# Fitting a minibinder to a Fido domain

The binder covers a largely helical surface of a Fido domain-containing protein from the Terrabacteria group. Alanine, leucine, isoleucine, methionine and phenylalanine side chains make up much of this surface, with charged loops at its edges. A 93-residue minibinder meets it with its first two helices.

Target sequence: MFLRFGGDVYPSLEEKAANLLYFIIKDHPYTDGCKRIAASLFLEFLARNNALYKDGVKIISDGALVAITLMIAESRAEEKEIMVKLVMNFLAM

Starting binder sequence: QKKKKKIKRLGKKFFTKLMQFVFSRKDISDEKRKIAISLIAQILQLFKEIISEKSPSAKTIRELFKLVNKLKSLFGDDFDFDLEEDLIEFLKQ

Predicted starting complex, target first:
Amino acid sequence: MFLRFGGDVYPSLEEKAANLLYFIIKDHPYTDGCKRIAASLFLEFLARNNALYKDGVKIISDGALVAITLMIAESRAEEKEIMVKLVMNFLAM
Amino acid sequence: QKKKKKIKRLGKKFFTKLMQFVFSRKDISDEKRKIAISLIAQILQLFKEIISEKSPSAKTIRELFKLVNKLKSLFGDDFDFDLEEDLIEFLKQ
Repeated sequence: MFLRFGGDVYPSLEEKAANLLYFIIKDHPYTDGCKRIAASLFLEFLARNNALYKDGVKIISDGALVAITLMIAESRAEEKEIMVKLVMNFLAM
Repeated sequence: QKKKKKIKRLGKKFFTKLMQFVFSRKDISDEKRKIAISLIAQILQLFKEIISEKSPSAKTIRELFKLVNKLKSLFGDDFDFDLEEDLIEFLKQ
């Protein structure tokens, strides 16, 4: 058996969730409703994968999600990698 | 376990404020924005490391203060955070 951490061949749940949020927001950059839809789909993805709570605590507050969606919405295309990485690291905290 | 939850909450709160501060501003130069994003990523990585450790080191916490101070220098008094007070209280133990 390979290393537990980082040994998977497939993207982690955090990476999948981060990419989901990023692509929904960037696909519709000028619509405030898009940010709300992206946030809802992101939270639903986490919930369906039993990842919305960690140690009994919701992994992302409403305020944090608003801040993350703003970060992504205001980002540049060349910043995609660091945007996704920031979200992944937030979720993994 | 109480320390770990406290550090997680502090880290998420701090990251949320940083993202909101940097990405809500329209007048940040490209150079400042790039530096701020890099510092935010480093700060988040340090919080991840602190949370994963059984006993976070004073060295790691001092590095966190250095990064926060770089952000404060970059943005001046517009950047008002009490993270240093929280970390100092933690270190008094």

Every structure and binding outcome here is computed, and none is measured. Each trial edits the working design, the best binder so far, and is compared with it.

## The hydrophobic face and its borders

Q: Would Lys5Glu, Lys12Tyr and Leu44Trp together change predicted binding?

A: Yes, it becomes far weaker, and no reliable complex emerges. On the binder's helix 1, Lys5 originally grazes target Asp55 and Val57, while Lys12 hydrogen-bonds to the Ile59 backbone and lies against Phe90 and Met93. On helix 2, Leu44 nestles against target Leu86, Asn89 and Met93. Charge repulsion, a lost hydrogen bond or crowding could each contribute.

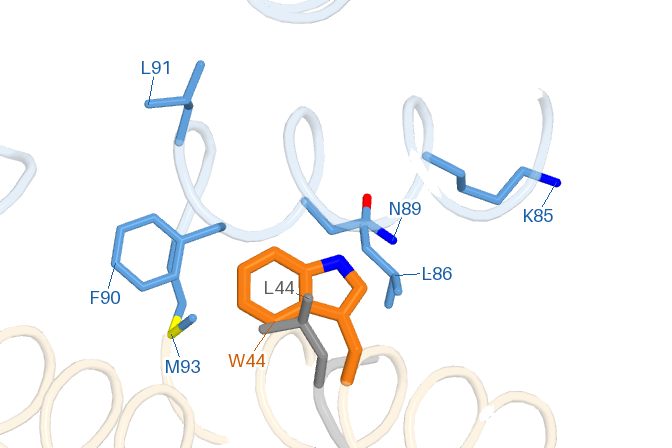
Leu44Trp, overlaid on the earlier pose near Leu86, Asn89, Phe90 and Met93, with the old side chain gray, the new one orange and target residues blue. The close-ups each come from a single predicted structure, whose polar contacts are dashed; some don't hold up in repeat predictions, and the text doesn't count them.

Q: Can you tell whether Phe23Tyr with Leu44Phe improves or worsens modelled binding?

A: It worsens it, leaving the binder's placement uncertain. Binder Phe23, on helix 1, rests on target Leu70 and Met71, nonpolar neighbors that may not suit an added hydroxyl. Phenylalanine at 44 also puts a rigid ring where leucine fits. Either edit could be responsible.

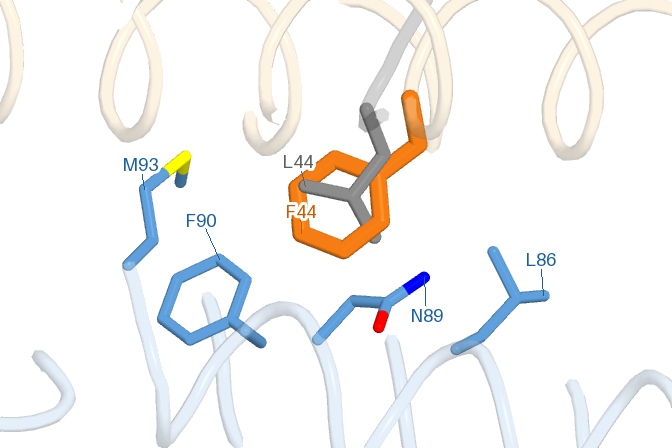
Leu44Phe beside target Leu86, Asn89, Phe90 and Met93.

Q: Is predicted binding worse or better with Thr16Trp and Arg33Leu?

A: Far worse, most likely, with no dependable bound arrangement. Binder Thr16, on helix 1, sits against target Ala64, where tryptophan may lack room. Binder Arg33, on helix 2, lies near the like-charged target Arg76 but forms a salt bridge with Glu79, which leucine cannot keep.

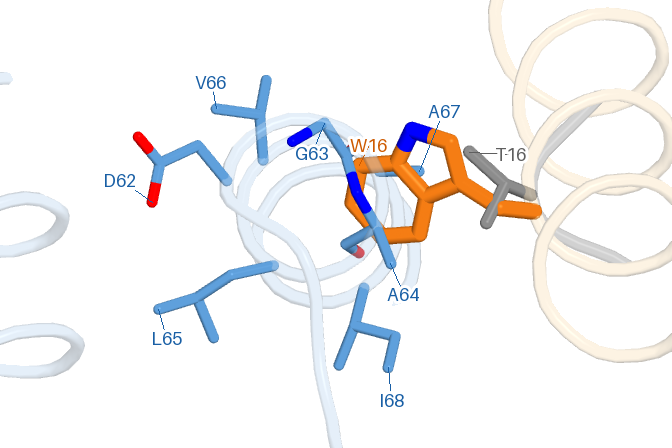
Thr16Trp, overlaid on the earlier pose near target Gly63, Ala64 and Ala67.

Q: True or false: Ile37Val with Leu44Arg weakens predicted binding.

A: True, and greatly; the complex cannot be modelled with confidence. Binder Ile37, on helix 2, touches target Ile82 and Met83, and valine shortens it by a carbon. Arginine at 44 brings a charge into mostly nonpolar surroundings. That seems the harsher change, though this trial cannot separate them.

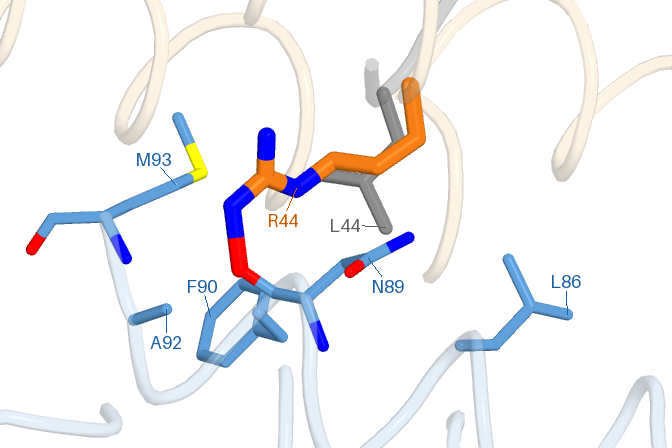
Leu44Arg with target Leu86, Asn89, Phe90 and Met93.

## The polar rims

Q: Would Lys8Arg and Lys48Arg make any difference to computed binding?

A: Yes, it becomes stronger, and both edits enter the working design. On helix 1, binder Arg8 keeps lysine's contact with target Met93 and remains near the positive Lys54, but now packs against that residue and forms a salt bridge with Asp55. On helix 2, Arg48 preserves lysine's packing and hydrogen bond with target Asn89. Binder Lys5 also gains a hydrogen bond to the Asp55 backbone. Arginine's reach at 8 may help, but neither edit is tested alone.

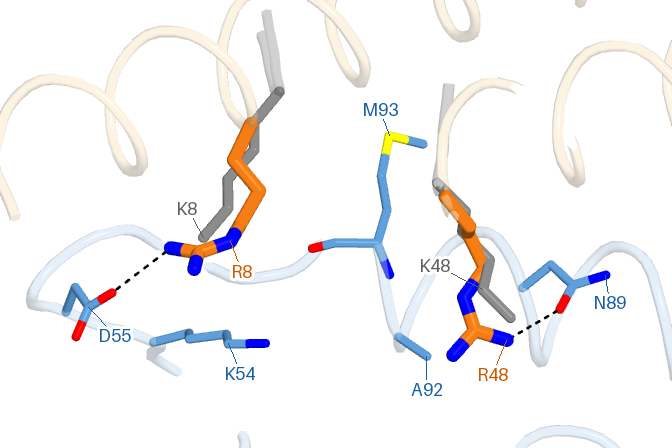
Lys8Arg and Lys48Arg with target Lys54, Asp55, Asn89 and Met93.

Q: Does Asp30Ser improve or worsen predicted binding?

A: It worsens it. Binder Asp30, on helix 2, forms a salt bridge with target Arg76, whereas serine offers only a neutral hydrogen bond. Binder Met19 picks up contact with target Met71, apparently too little to compensate.

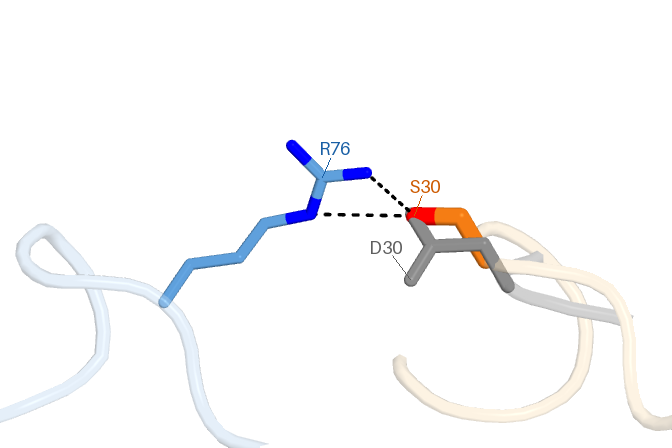
Asp30Ser beside target Arg76.

Q: Can you tell whether modelled binding gets worse or better with Asp30Leu?

A: Worse, most likely. Leucine leans against target Arg76 without pairing with its charge, and binder Leu44 loses a contact it has with target Phe90 in the working design. Together with the serine result, this suggests that aspartate's charge matters here.

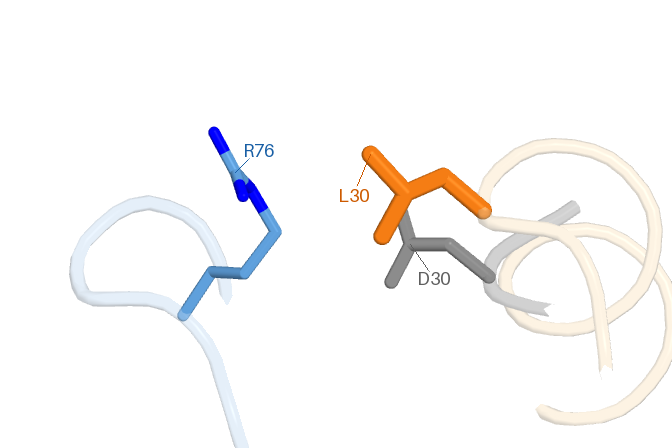
Asp30Leu beside target Arg76.

Q: True or false: Lys34Tyr makes for a weaker predicted binder.

A: True. Binder Lys34, on helix 2, sits near the like-charged target Arg76, while tyrosine merely brushes Glu79. Removing a repulsion might be expected to help, so these contacts do not explain the decline.

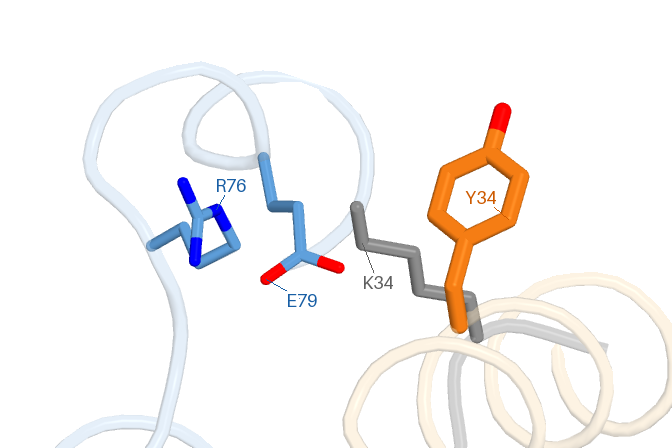
Lys34Tyr with target Arg76 and Glu79.

Q: Would Gln20Lys leave predicted binding any different?

A: No, essentially no different, and the working design keeps glutamine. Binder Gln20, on helix 1, skims target Gly63 and Ala67. Lysine settles against Gly63 but finds no charged partner, which may be why little changes.

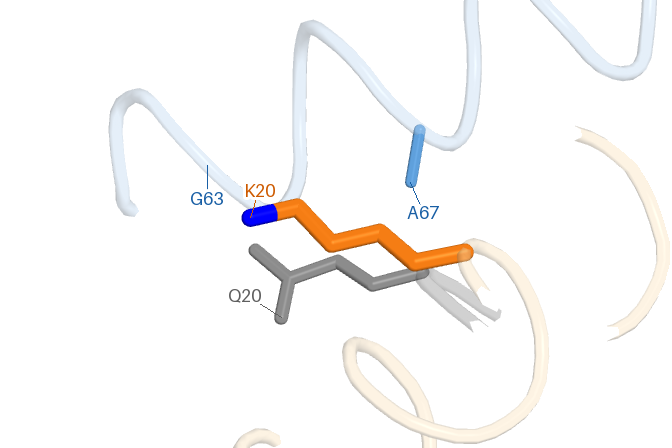
Gln20Lys near target Gly63 and Ala67.

## Along the two contact helices

Q: Do Met19Asn, Asp30Glu and Arg48Leu together improve or worsen computed binding?

A: They worsen it sharply, and no trustworthy complex results. Binder Met19, on helix 1, lies against target Ile68 and Phe90, an oily setting for asparagine. Glutamate at 30 keeps the charge but changes its reach toward target Arg76, and leucine at 48 cannot hydrogen-bond to Asn89. Each edit's share is unknown.

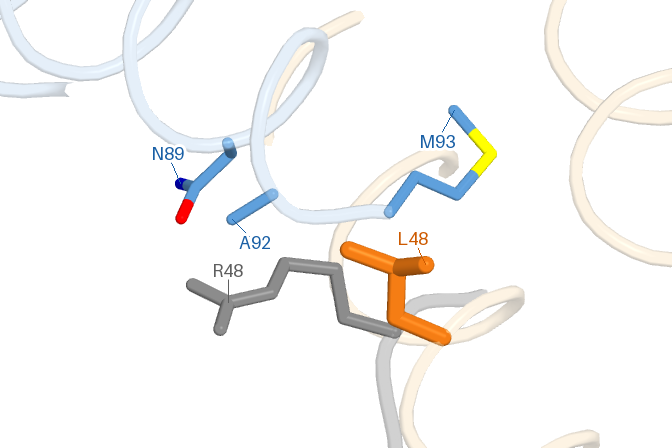
Arg48Leu, overlaid on the earlier pose near target Asn89, Ala92 and Met93.

Q: Is binding expected to get worse or better with Arg33Thr?

A: Worse, most likely. Threonine gives up the salt bridge with target Glu79 and only grazes Glu74. Binder Met19 and Phe23 gain contacts with target Met71 and Glu74, respectively, but binder Ile37 and Ala41 both leave target Ile82. Arginine's bridge may help seat helix 2, despite the nearby Arg76.

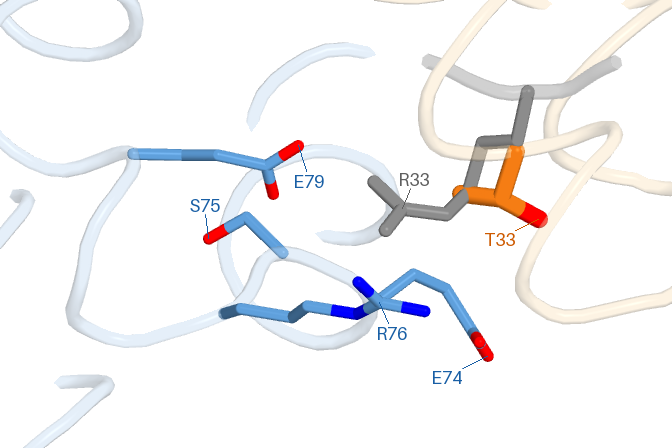
Arg33Thr with target Glu74, Arg76 and Glu79.

Q: True or false: Leu44Tyr weakens modelled binding.

A: True, by a wide margin, and the binder has no convincing placement. Binder Leu44 fits among target Leu86, Asn89, Phe90 and Met93. This single edit suggests that a bulky, rigid ring fits poorly there, consistent with the variants carrying tryptophan and phenylalanine.

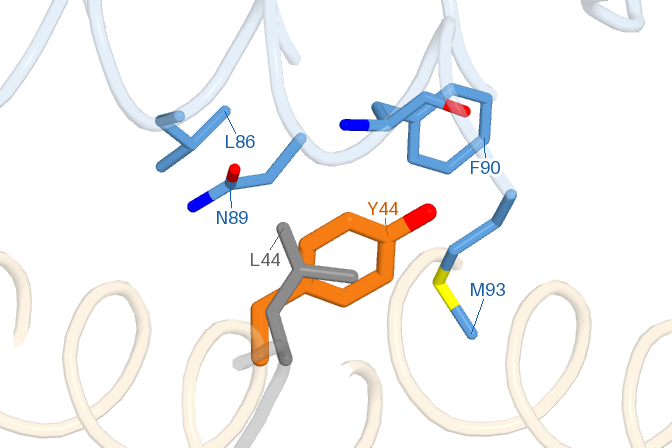
Leu44Tyr amid target Leu86, Asn89, Phe90 and Met93.

Q: Would Arg33Asn with Ile37Tyr alter predicted binding?

A: Yes, it becomes much weaker, with no credible complex. Asparagine lacks the charge that binder Arg33 offers target Glu79, and tyrosine may crowd the spot where Ile37 meets target Ile82 and Met83. Both could matter.

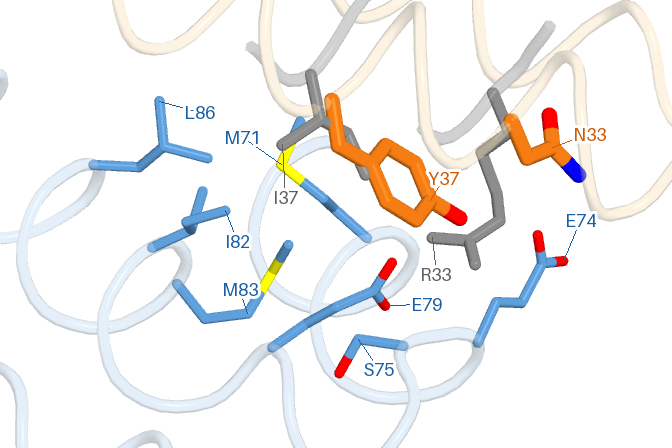
Ile37Tyr and Arg33Asn near target Glu79, Ile82 and Met83.

Q: Can you tell whether Arg48Pro improves or worsens computed binding?

A: It worsens it severely, leaving the bound arrangement unresolved. Proline cannot reproduce binder Arg48's hydrogen bond to target Asn89. It also lacks the backbone hydrogen that helps hold a helix together, so it may distort helix 2.

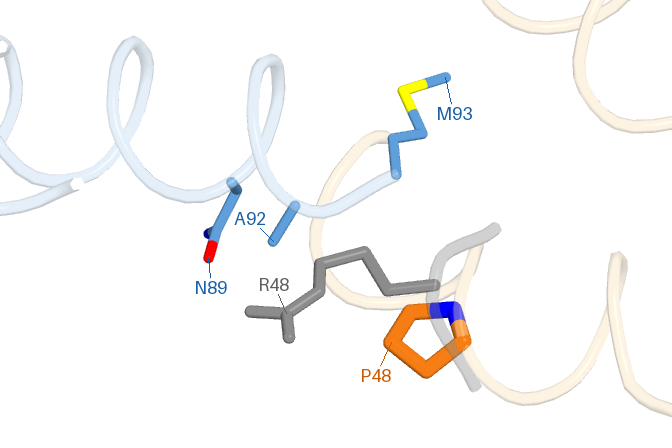
Arg48Pro near target Asn89, Ala92 and Met93.

Q: Does predicted binding get worse or better with Met19Ile?

A: Better, most likely, and the edit joins the working design. Binder Met19 touches target Ile68 and Phe90; isoleucine keeps Ile68 and exchanges Phe90 for Ala67 and Met71. Binder Phe15 also reaches target Leu86, and Gln20 settles against Ala67. A compact, branched, nonpolar side chain seems to seat helix 1 more snugly.

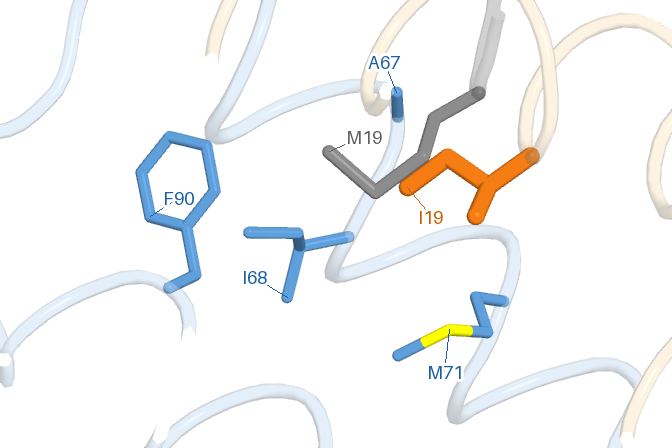
Met19Ile with target Ala67, Ile68, Met71 and Phe90.

Q: True or false: Arg8Val, Thr16Phe and Arg48Trp together weaken predicted binding.

A: True, and heavily; no reliable complex is found. Valine cannot make binder Arg8's salt bridge with target Asp55, or the hydrogen bond it now has to the Met93 backbone. Phenylalanine at 16 may crowd target Ala64, and tryptophan at 48 may disrupt the bond to Asn89. No single edit can be blamed.

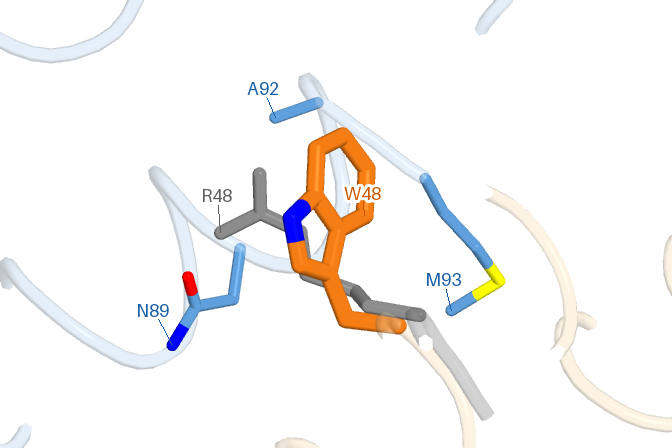
Arg48Trp, overlaid on the earlier pose near target Asn89, Ala92 and Met93.

Q: Would Phe23Val, Ile37Val and Leu44Met together change modelled binding?

A: Yes, it becomes stronger, and all three are kept. Binder Val23 touches target Leu70 and Met71, where Phe23 in the working design touches only Met71. Val37 keeps target Met83 and trades Ile82 for Met71. Flexible Met44 retains Leu86, Asn89 and Phe90 and also reaches Met93.

Elsewhere, binder Lys34 gains a salt bridge with target Glu78 and packs against Glu79, while Phe15 shifts from target Leu86 to Met93. Binder Arg8 loses its hydrogen bond to the Met93 backbone, and Gln20 leaves Ala67. Smaller or more pliable side chains may let the helices settle together onto the target, though the credit belongs to the set. Valine at 37 is evidently tolerated here, which points toward Leu44Arg as the problem in their earlier pairing.

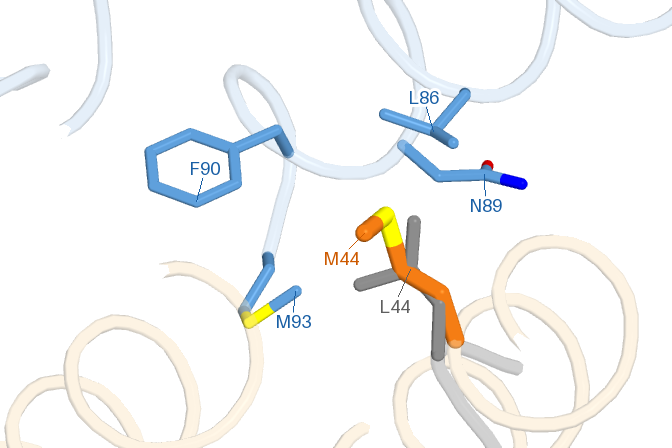
Leu44Met amid target Leu86, Asn89, Phe90 and Met93.

## What this target wants from a binder

The best design overall carries Lys8Arg, Met19Ile, Phe23Val, Ile37Val, Leu44Met and Lys48Arg. It is predicted to bind far better than the starting design, with a confidently modelled interface.

Final binder sequence: QKKKKKIRRLGKKFFTKLIQFVVSRKDISDEKRKIAVSLIAQIMQLFREIISEKSPSAKTIRELFKLVNKLKSLFGDDFDFDLEEDLIEFLKQ

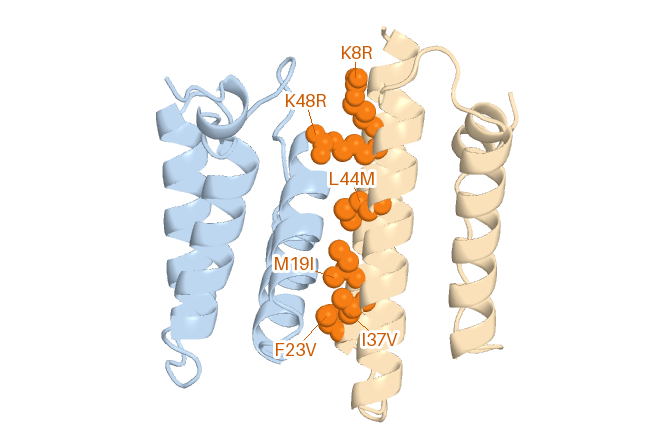
The whole final complex, with the target pale blue, the binder pale orange and side chains that differ from the start as orange spheres.

The predictions favor a center of modestly sized nonpolar side chains. Binder Ile19 covers target Ala67, Ile68 and Met71, with Val23 and Val37 also converging on Met71. Binder Met44 fits among target Leu86, Asn89, Phe90 and Met93, and Phe15 shares the last two. Of these choices, only isoleucine at 19 shows a predicted gain on its own.

Around that center, the predictions favor charged and hydrogen-bonding partners: binder Asp30 for target Arg76, Arg33 for Glu79, Lys34 for Glu78, and Arg48 for Asn89. Binder Lys5 and Lys12 bond to the target backbone at Asp55 and Ile59. Arg8 stays against target Met93, although its Asp55 salt bridge is not seen in the final model.

The clearest predicted liabilities are tyrosine at binder position 44, proline at 48, and replacements that remove the charge at 30, 33 or 34. Evidence from combined edits also cautions against other rings or arginine at 44, large aromatics at 16 or 37, asparagine at 19, and leucine or tryptophan at 48.